# Fitting a nanobody to a bacterial GIY-YIG domain

How do you cover a surface where charged and oily side chains sit side by side? Our site, on a bacterial GIY-YIG domain-containing protein, mixed glutamates and arginines with leucines and aromatic rings, across helices and strands. A binder had to shield the oily patches without stranding the charges. All structures here came from modelling, and the effects on binding were predicted from those models rather than measured.

The target: MKSFYAYIMASKRNGTLYVGSTSDLIKRVWEHKNKVIPGFSARYNVHILVYYEVHETYIEAARREKRFKNWCRQWKLNLIEELNPEWRDLYEEICS

The starting nanobody: QVQLQESGGGLVQPGGSLRLSCAASGRTDDTRIIGWFRQAPGKGREFVASILGRSGTKDYTDSVKGRFTISRDNAKNTMYLQMNNLKPEDTATYYCARPKPNYYSLFSREGAHWGQGTQVTVSS

Co-folded model of the target and the binder:
């Protein structure tokens, strides 16, 4: 069964946030970390995976991405602080 | 270990209202996100609403926005879903969920605790 992801990347604790969705979270986060995705995330060094969601369909992941992009910054911070208060980089955990 | 028990489902006419409850039992030091999902026959589980424990930030799927209200009572360790102006398409089994320890989302079937579900039927 294929999984789809909505996720939030950060530059540091309480730093710049980036929202995206993908069918391959490990590859996409690697791309962010290696700045192969041009634009905002490369310019602001957005390299820490601080939150992600697993969805069964592309449409659900894309809907969540769109909702996160419409959230104000404080709502995204509230979510991160609730579920990942140490702002751990979750990349190592998804790669194991 | 956490156990979740949904209640408050039933049969209701279109336009009617129901209030679902989700009681958590067991030792919980975790006030993190809690949410509602629903599953109609032949479909996958879909997100309905969630509420963050610390901030109280609420989120809803578009089809229920303005009609459903999620809330929580920390003293009773209980979450509620007030469902107003119910429609036939809201017919489903409703589940409450919270993340398991060391998981960072409600949206992983393996990473969340689920209740047994409560049936909501909006009559024809």
């Amino acid at each position: 069964m294929k999984s789809f992801y909505a996720y939030i990347m950060a530059s540091k604790r309480n730093g710049t946030l980036y929202v995206g969705s993908t069918s391959d979270l490990i590859k996409r986060v690697w791309e962010h970390k290696n700045k192969v995705i041009p634009g905002f995330s490369a310019r602001y060094n957005v390299h820490i995976l601080v939150y992600y969601e697993v969805h069964e369909t592309y449409i659900e992941a894309a809907r969540r991405e769109k909702r996160f992009k419409n959230w104000c910054r404080q709502w995204k911070l509230n979510l991160i602080e609730e579920l990942n208060p140490e702002w751990r980089d979750l990349y190592e955990e998804i790669c194991s | 270990q956490v156990q979740l028990q949904e209640s408050g489902g039933g049969l209701v006419q279109p336009g009617g209202s129901l209030r679902l409850s989700c009681a958590a039992s067991g030792r919980t030091d975790d006030t993190r996100i809690i949410g509602w999902f629903r599953q109609a026959p032949g479909k996958g589980r879909e997100f309905v609403a969630s509420i963050l424990g610390r901030s109280g930030t609420k989120d809803y799927t578009d089809s229920v926005k303005g009609r459903f209200t999620i809330s929580r009572d920390n003293a009773k360790n209980t979450m509620y879903l007030q469902m107003n102006n119910l429609k036939p398409e809201d017919t489903a089994t409703y589940y409450c969920a919270r993340p398991k320890p060391n998981y960072y989302s409600l949206f992983s079937r393996e990473g969340a605790h689920w209740g047994q579900g409560t049936q909501v039927t909006v009559s024809s």

Numbering runs sequentially along each chain, without an antibody scheme. Mutations always refer to the binder.

At the outset, the binder's CDR2 loop lay against target W75, N78, L79 and E82, with binder D59 pairing with target R64 and R67. CDR3 reached from target L83 to the strand carrying E53, V54 and H55.

## The L83 patch and the neighbouring strand

We began with R32->K in CDR1 and Y104->R in CDR3, and the calculation favored the pair. Y104 had rested on target L83, N84 and L90 and hydrogen-bonded to R88. Arginine instead lay along L83 and P85 and donated a hydrogen bond to the E82 backbone, perhaps a useful anchor. Binder position 32 lost its faint contact. In the framework, F47 gained a backbone hydrogen bond to target E60, while D62 lost its salt bridge to target R67. Neither mutation could take sole credit, and both entered the working design.

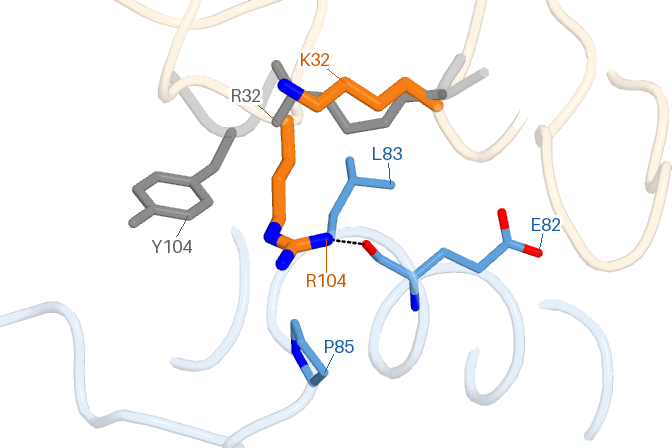
Y104->R and R32->K by target E82, L83 and P85, with the old binder laid onto the new pose, old side chains gray, new ones orange and target residues blue. Only one of the repeated predictions is pictured each time, with dashes for its possible hydrogen bonds; the text follows the consensus of the predictions, so the two can differ.

Next came R54->K in CDR2 with F107->N in CDR3, a variant that was strongly disfavored. Lysine kept arginine's contacts with target E82. F107, however, had covered target E53 and H55 and made a backbone hydrogen bond with V54, whereas the small, polar asparagine turned to Y52. Leaving that strand position probably hurt, though framework contacts disappeared too.

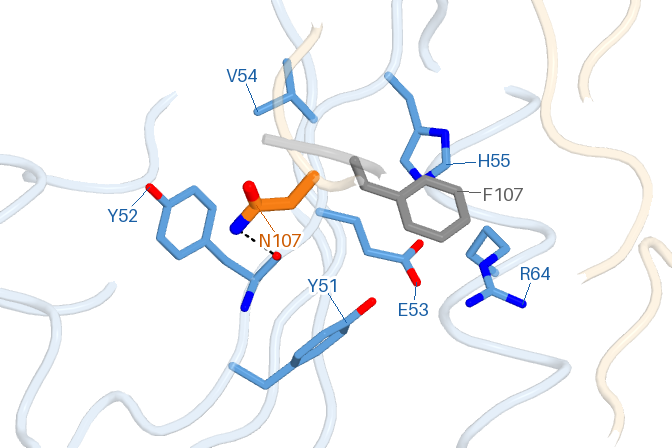
F107->N beside target Y51 through H55 and R64.

Pairing R54->K with T31->Y in CDR1 was also disfavored, less severely. K54 again held target E82, which T31 had only grazed, and the tyrosine found no steady partner. The pose shifted: binder R104 lost target E82 and P85 and approached L90 and R88, where like charges may have repelled.

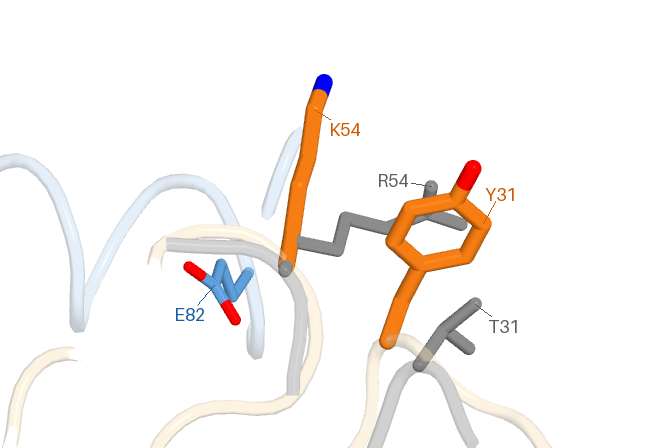
R54->K and T31->Y near target E82.

The calculation disfavored G53->Y in CDR2 combined with F107->W and S108->L in CDR3. Y53 preserved the backbone bond to target E82, and L108 packed against V54, which serine had only brushed. But the bulkier W107 retained only E53, and binder R104 lost its hold around target L83. A larger ring had not bought more coverage.

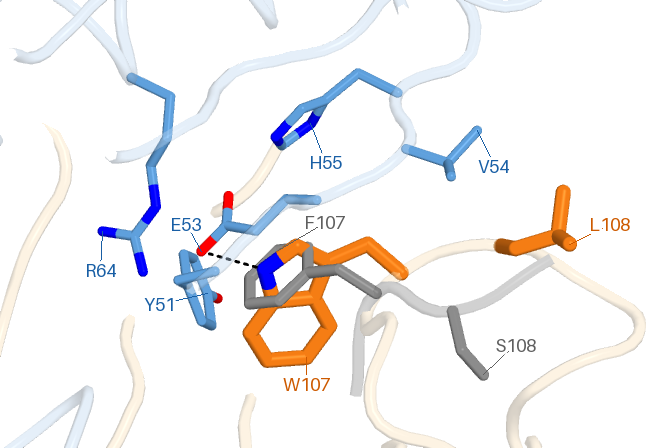
F107->W and S108->L beside target Y51, E53, V54, H55 and R64.

Then came D29->S in CDR1 with N102->G and R104->Y in CDR3, which the calculation favored. The restored tyrosine gave up target E82 and P85 to sit among Y51, L83 and L90, an oily patch suited to a ring. Binder K32 reached target L83, and F107 reached R64. Positions 29 and 102 had no steady contacts before or after, so any contribution was presumably indirect, perhaps through loop shape. This became the working design, with K32 retained.

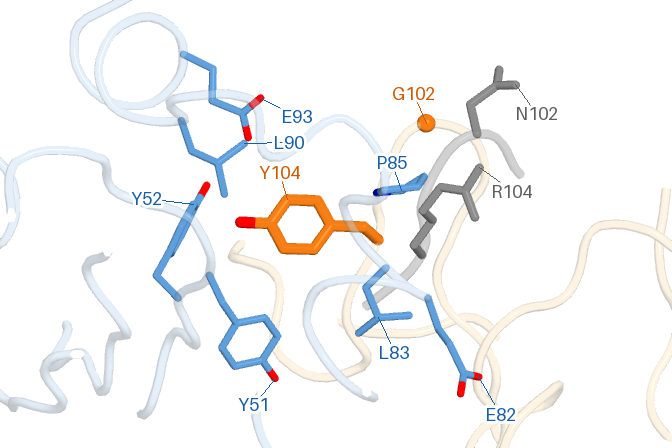
R104->Y and N102->G near target Y51, Y52, E82, L83, P85, L90 and E93.

## CDR3 and its flanking contacts

A variant carrying I33->L in CDR1, F107->V and R109->P was heavily disfavored. L33 still touched target L83, and proline removed only a marginal contact with V54. Valine stayed on the target strand but lost R64 and the V54 backbone bond. Its short, branched side chain may have fitted poorly, and proline may have constrained the loop.

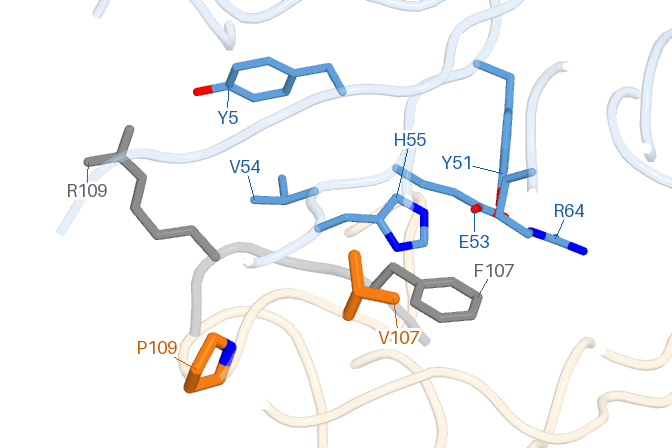
F107->V and R109->P near target Y5, Y51, E53, V54, H55 and R64.

R54->Y, D59->T and Y104->W together were strongly disfavored. The original residues had engaged target E82, the R64/R67 pair and the L83 patch, respectively. The variant could not be placed reliably, so we had no new contacts to read. Removing the negative charge opposite the arginines was one plausible cause.

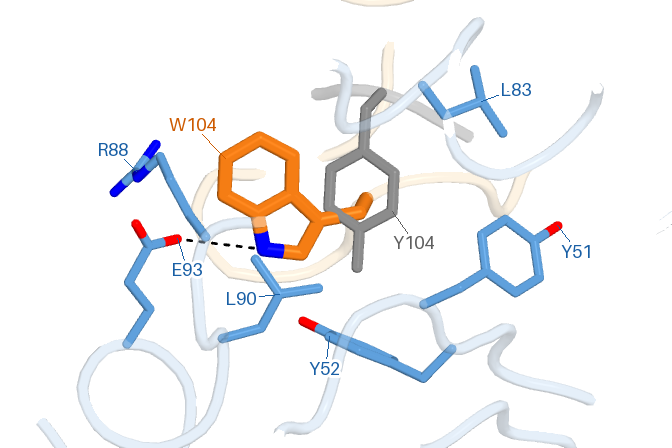
Y104->W with target Y51, Y52, L83, R88, L90 and E93.

Within CDR3, Y104->L, S105->V and F107->Y were disfavored by a wide margin. Leucine kept target L83 and L90 and added N84, but both it and V105 lost the packing on Y51. Y107 preserved the ring contacts and hydrogen-bonded to target R64, yet lost the V54 backbone bond. Binder S55 also lost its side-chain bond to target E82. The new hydroxyl apparently could not compensate.

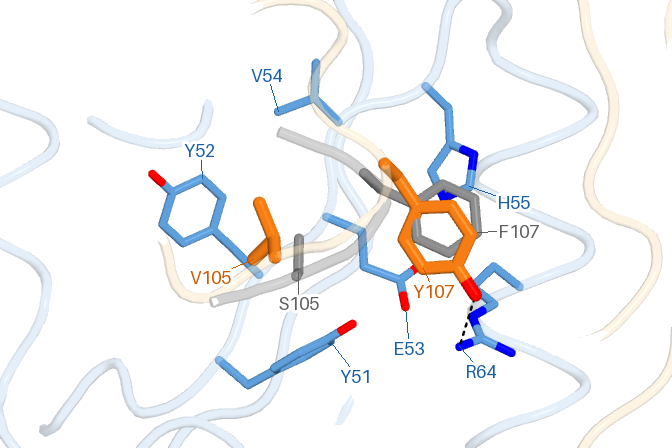
F107->Y and S105->V beside target Y51 through H55 and R64.

For S29->F, K32->R and L106->F, the calculation was again strongly unfavorable. Neither new phenylalanine found a steady partner, just as before, and exposed rings offer little to binding. R32 kept target E82 but left L83. Binder Y104, S105 and R109 gained contacts, while the unmutated F107 lost its backbone bond to target V54, suggesting that CDR3 had been disturbed.

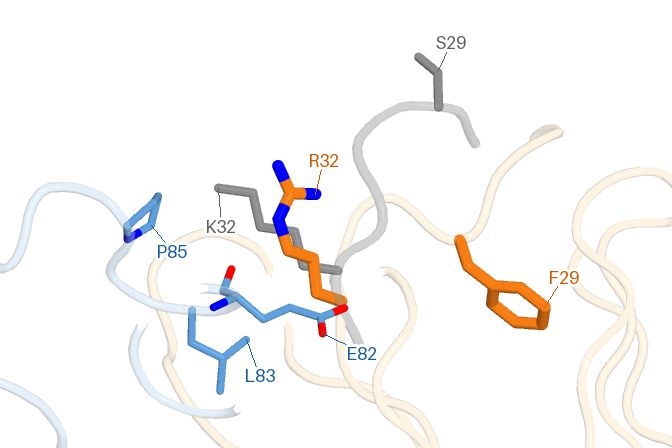
K32->R and S29->F near target E82, L83 and P85.

## CDR2, the helical face and the strand edge

Introducing charges through T57->E in CDR2, S105->E and S108->R left the variant heavily disfavored. T57 had packed on target W75 and hydrogen-bonded to N78, while S105 touched Y51 and S108 skimmed V54. No dependable pose emerged. Long, charged side chains may have been hard to accommodate at these uncharged contacts.

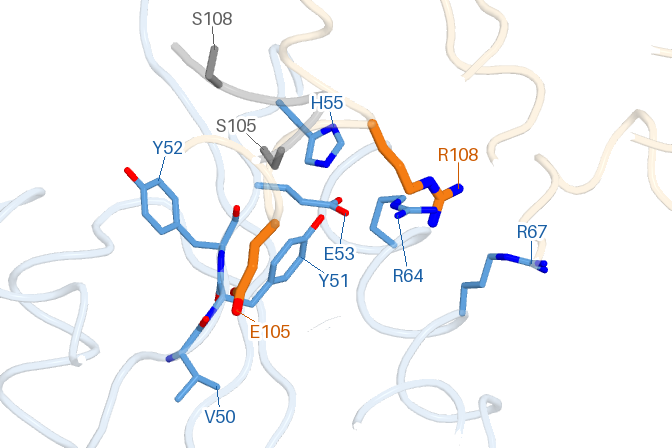
S105->E and S108->R laid onto the earlier pose, near target V50 through E53, H55, R64 and R67.

The aromatic pair S55->F and S108->Y was strongly disfavored. F55 spread over target N78, E81 and E82, and Y108 packed on V54. But phenylalanine could not replace serine's side-chain hydrogen bond to E82, and binder R54 lost its packing there. Covering a carboxylate while removing its polar partner was probably costly.

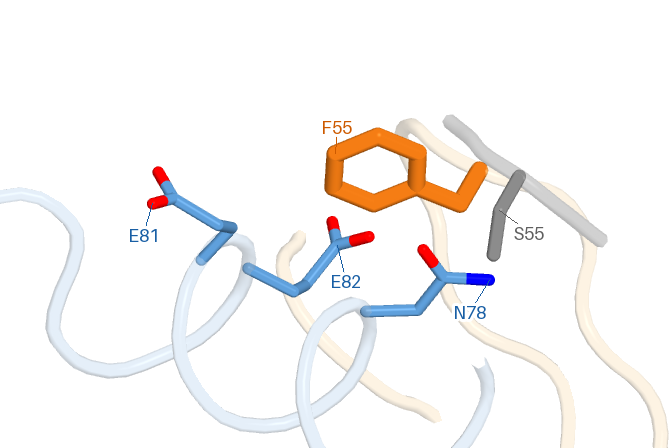
S55->F against target N78, E81 and E82.

L52->N with T57->S, both in CDR2, was also sharply disfavored. L52 had nestled among target N78, L79, E82 and L83, and T57 had bridged W75 and N78. The model gave no trustworthy placement for the variant. Both mutations removed hydrophobic surface, which may have undermined the loop's seat.

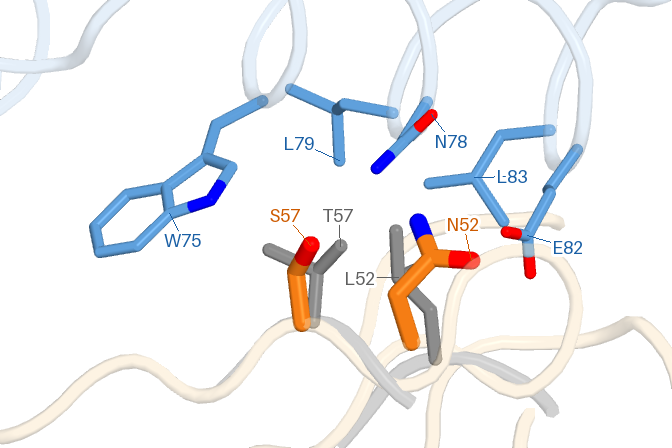
L52->N and T57->S laid onto the earlier pose, by target W75, N78, L79, E82 and L83.

The calculation strongly disfavored R54->Y, T57->L and S108->W. Y54 kept the contacts with target E82, though without a complementary charge. L57 touched target W71 and W75 but lost the N78 hydrogen bond. W108 left V54 for Y52 and L90, bonding to the Y52 backbone. Binder E46 also approached the like-charged target E60. Added packing seemingly failed to offset the poorer polar match.

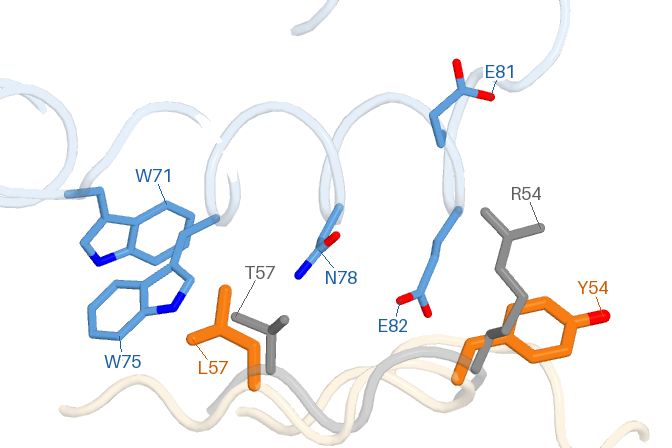
T57->L and R54->Y near target W71, W75, N78, E81 and E82.

Combining D59->T with F107->I gave another strongly disfavored variant. The binder adopted a different pose. Position 59 left target R64, R67 and W71 for E82, and position 107 moved from its place along E53 to H55 into the patch around Y51 and L90. The original residues may together have set the binder's orientation.

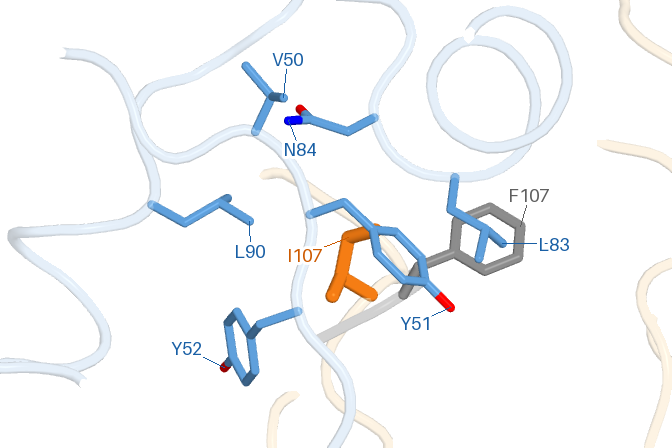
F107->I with the old binder laid onto the new pose, by target V50, Y51, Y52, L83, N84 and L90.

S55->N, T57->R and D59->T proved heavily disfavored as a group. They replaced the binder's partners for target E82, N78 and the R64/R67 pair, and the pose became too uncertain to interpret. Losing an acid and adding a base near those arginines plausibly worked against binding.

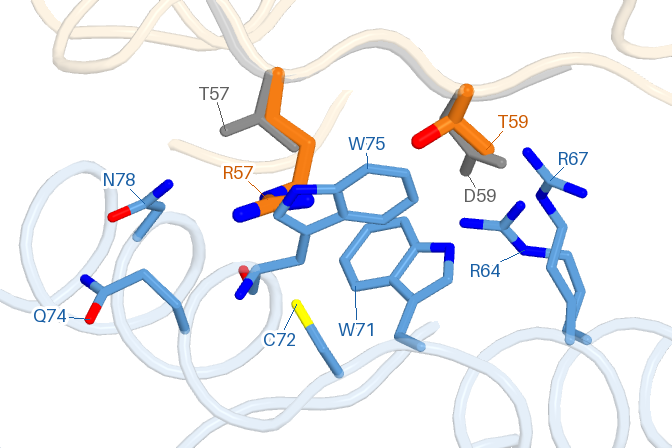
D59->T and T57->R laid onto the earlier pose, near target R64, R67, W71, C72, Q74, W75 and N78.

With L52->I and G53->V, the calculation again returned a strongly disfavored variant. Isoleucine kept target L79 and E82 but lost N78 and L83. The backbone bonds from binder positions 53 through 55 to target E82 all vanished. Adjacent side chains branching close to the backbone may have distorted the turn.

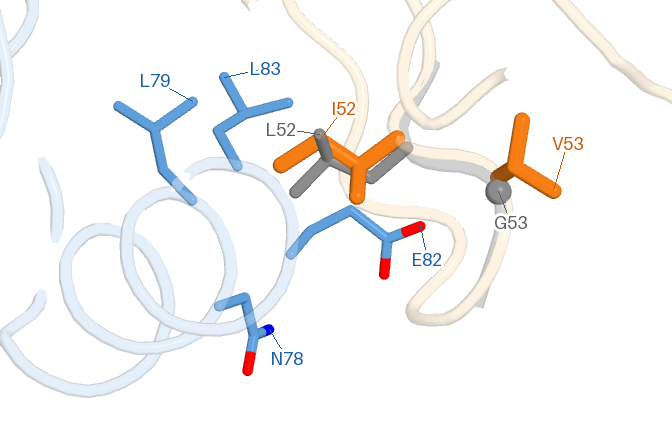
L52->I and G53->V against target N78, L79, E82 and L83.

G53->R with F107->L was disfavored, and by a large margin. R53 kept the backbone bond to target E82 without adding a salt bridge. Leucine only grazed E53 and V54, losing H55, R64 and the strand hydrogen bond. Hydrophobicity alone seemed a poor substitute for the flat ring.

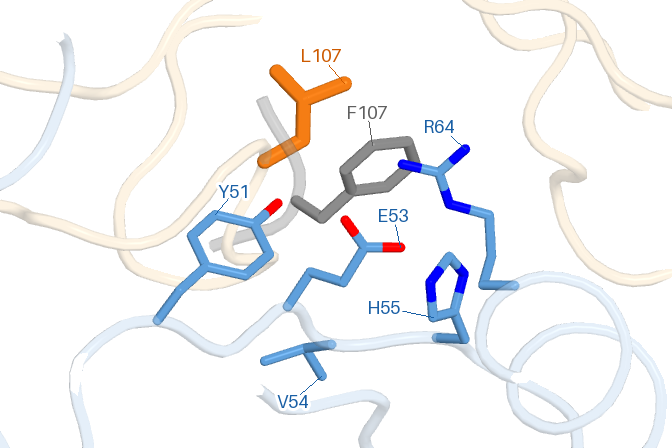
F107->L beside target Y51, E53, V54, H55 and R64.

## What this target wants

The best design carried D29->S, R32->K and N102->G, with tyrosine back at 104. The calculation strongly favored it over the start, although its modelled interface was only moderately confident.

Its sequence: QVQLQESGGGLVQPGGSLRLSCAASGRTSDTKIIGWFRQAPGKGREFVASILGRSGTKDYTDSVKGRFTISRDNAKNTMYLQMNNLKPEDTATYYCARPKPGYYSLFSREGAHWGQGTQVTVSS

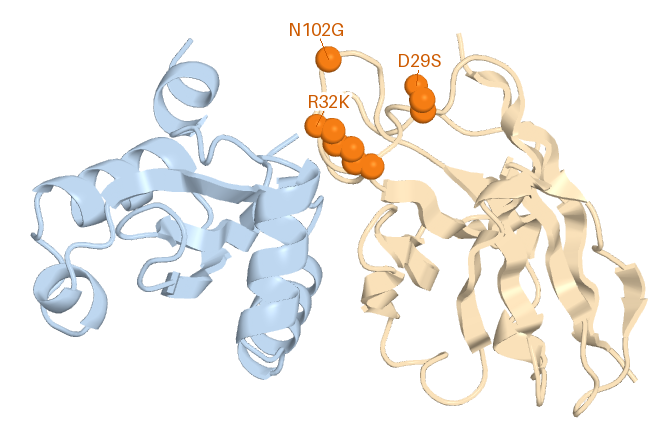
The whole final complex, with the target pale blue, the binder pale orange and side chains differing from the start as orange spheres.

Because mutations always came in groups, individual preferences remain inferences. In CDR2, the predictions favor leucine at 52 against target L79 and L83, and a G53-R54-S55 turn offering its backbone and the serine hydroxyl to target E82. They favor threonine at 57, which both packs on target W75 and bonds to N78, and aspartate at 59 opposite target R64 and R67.

In CDR3, they favor phenylalanine at 107, covering target E53, H55 and R64 while its backbone pairs with V54. At 104, tyrosine suited the target's Y51, L83 and L90 patch, although arginine also appeared in a favored variant. A small serine at 105 touched target Y51, and binder K32 and I33 helped cover L83.

The predictions argue against adding rings with nothing to contact, enlarging binder position 108, or trading the hydrogen bonds to target V54, N78 and E82 for extra bulk.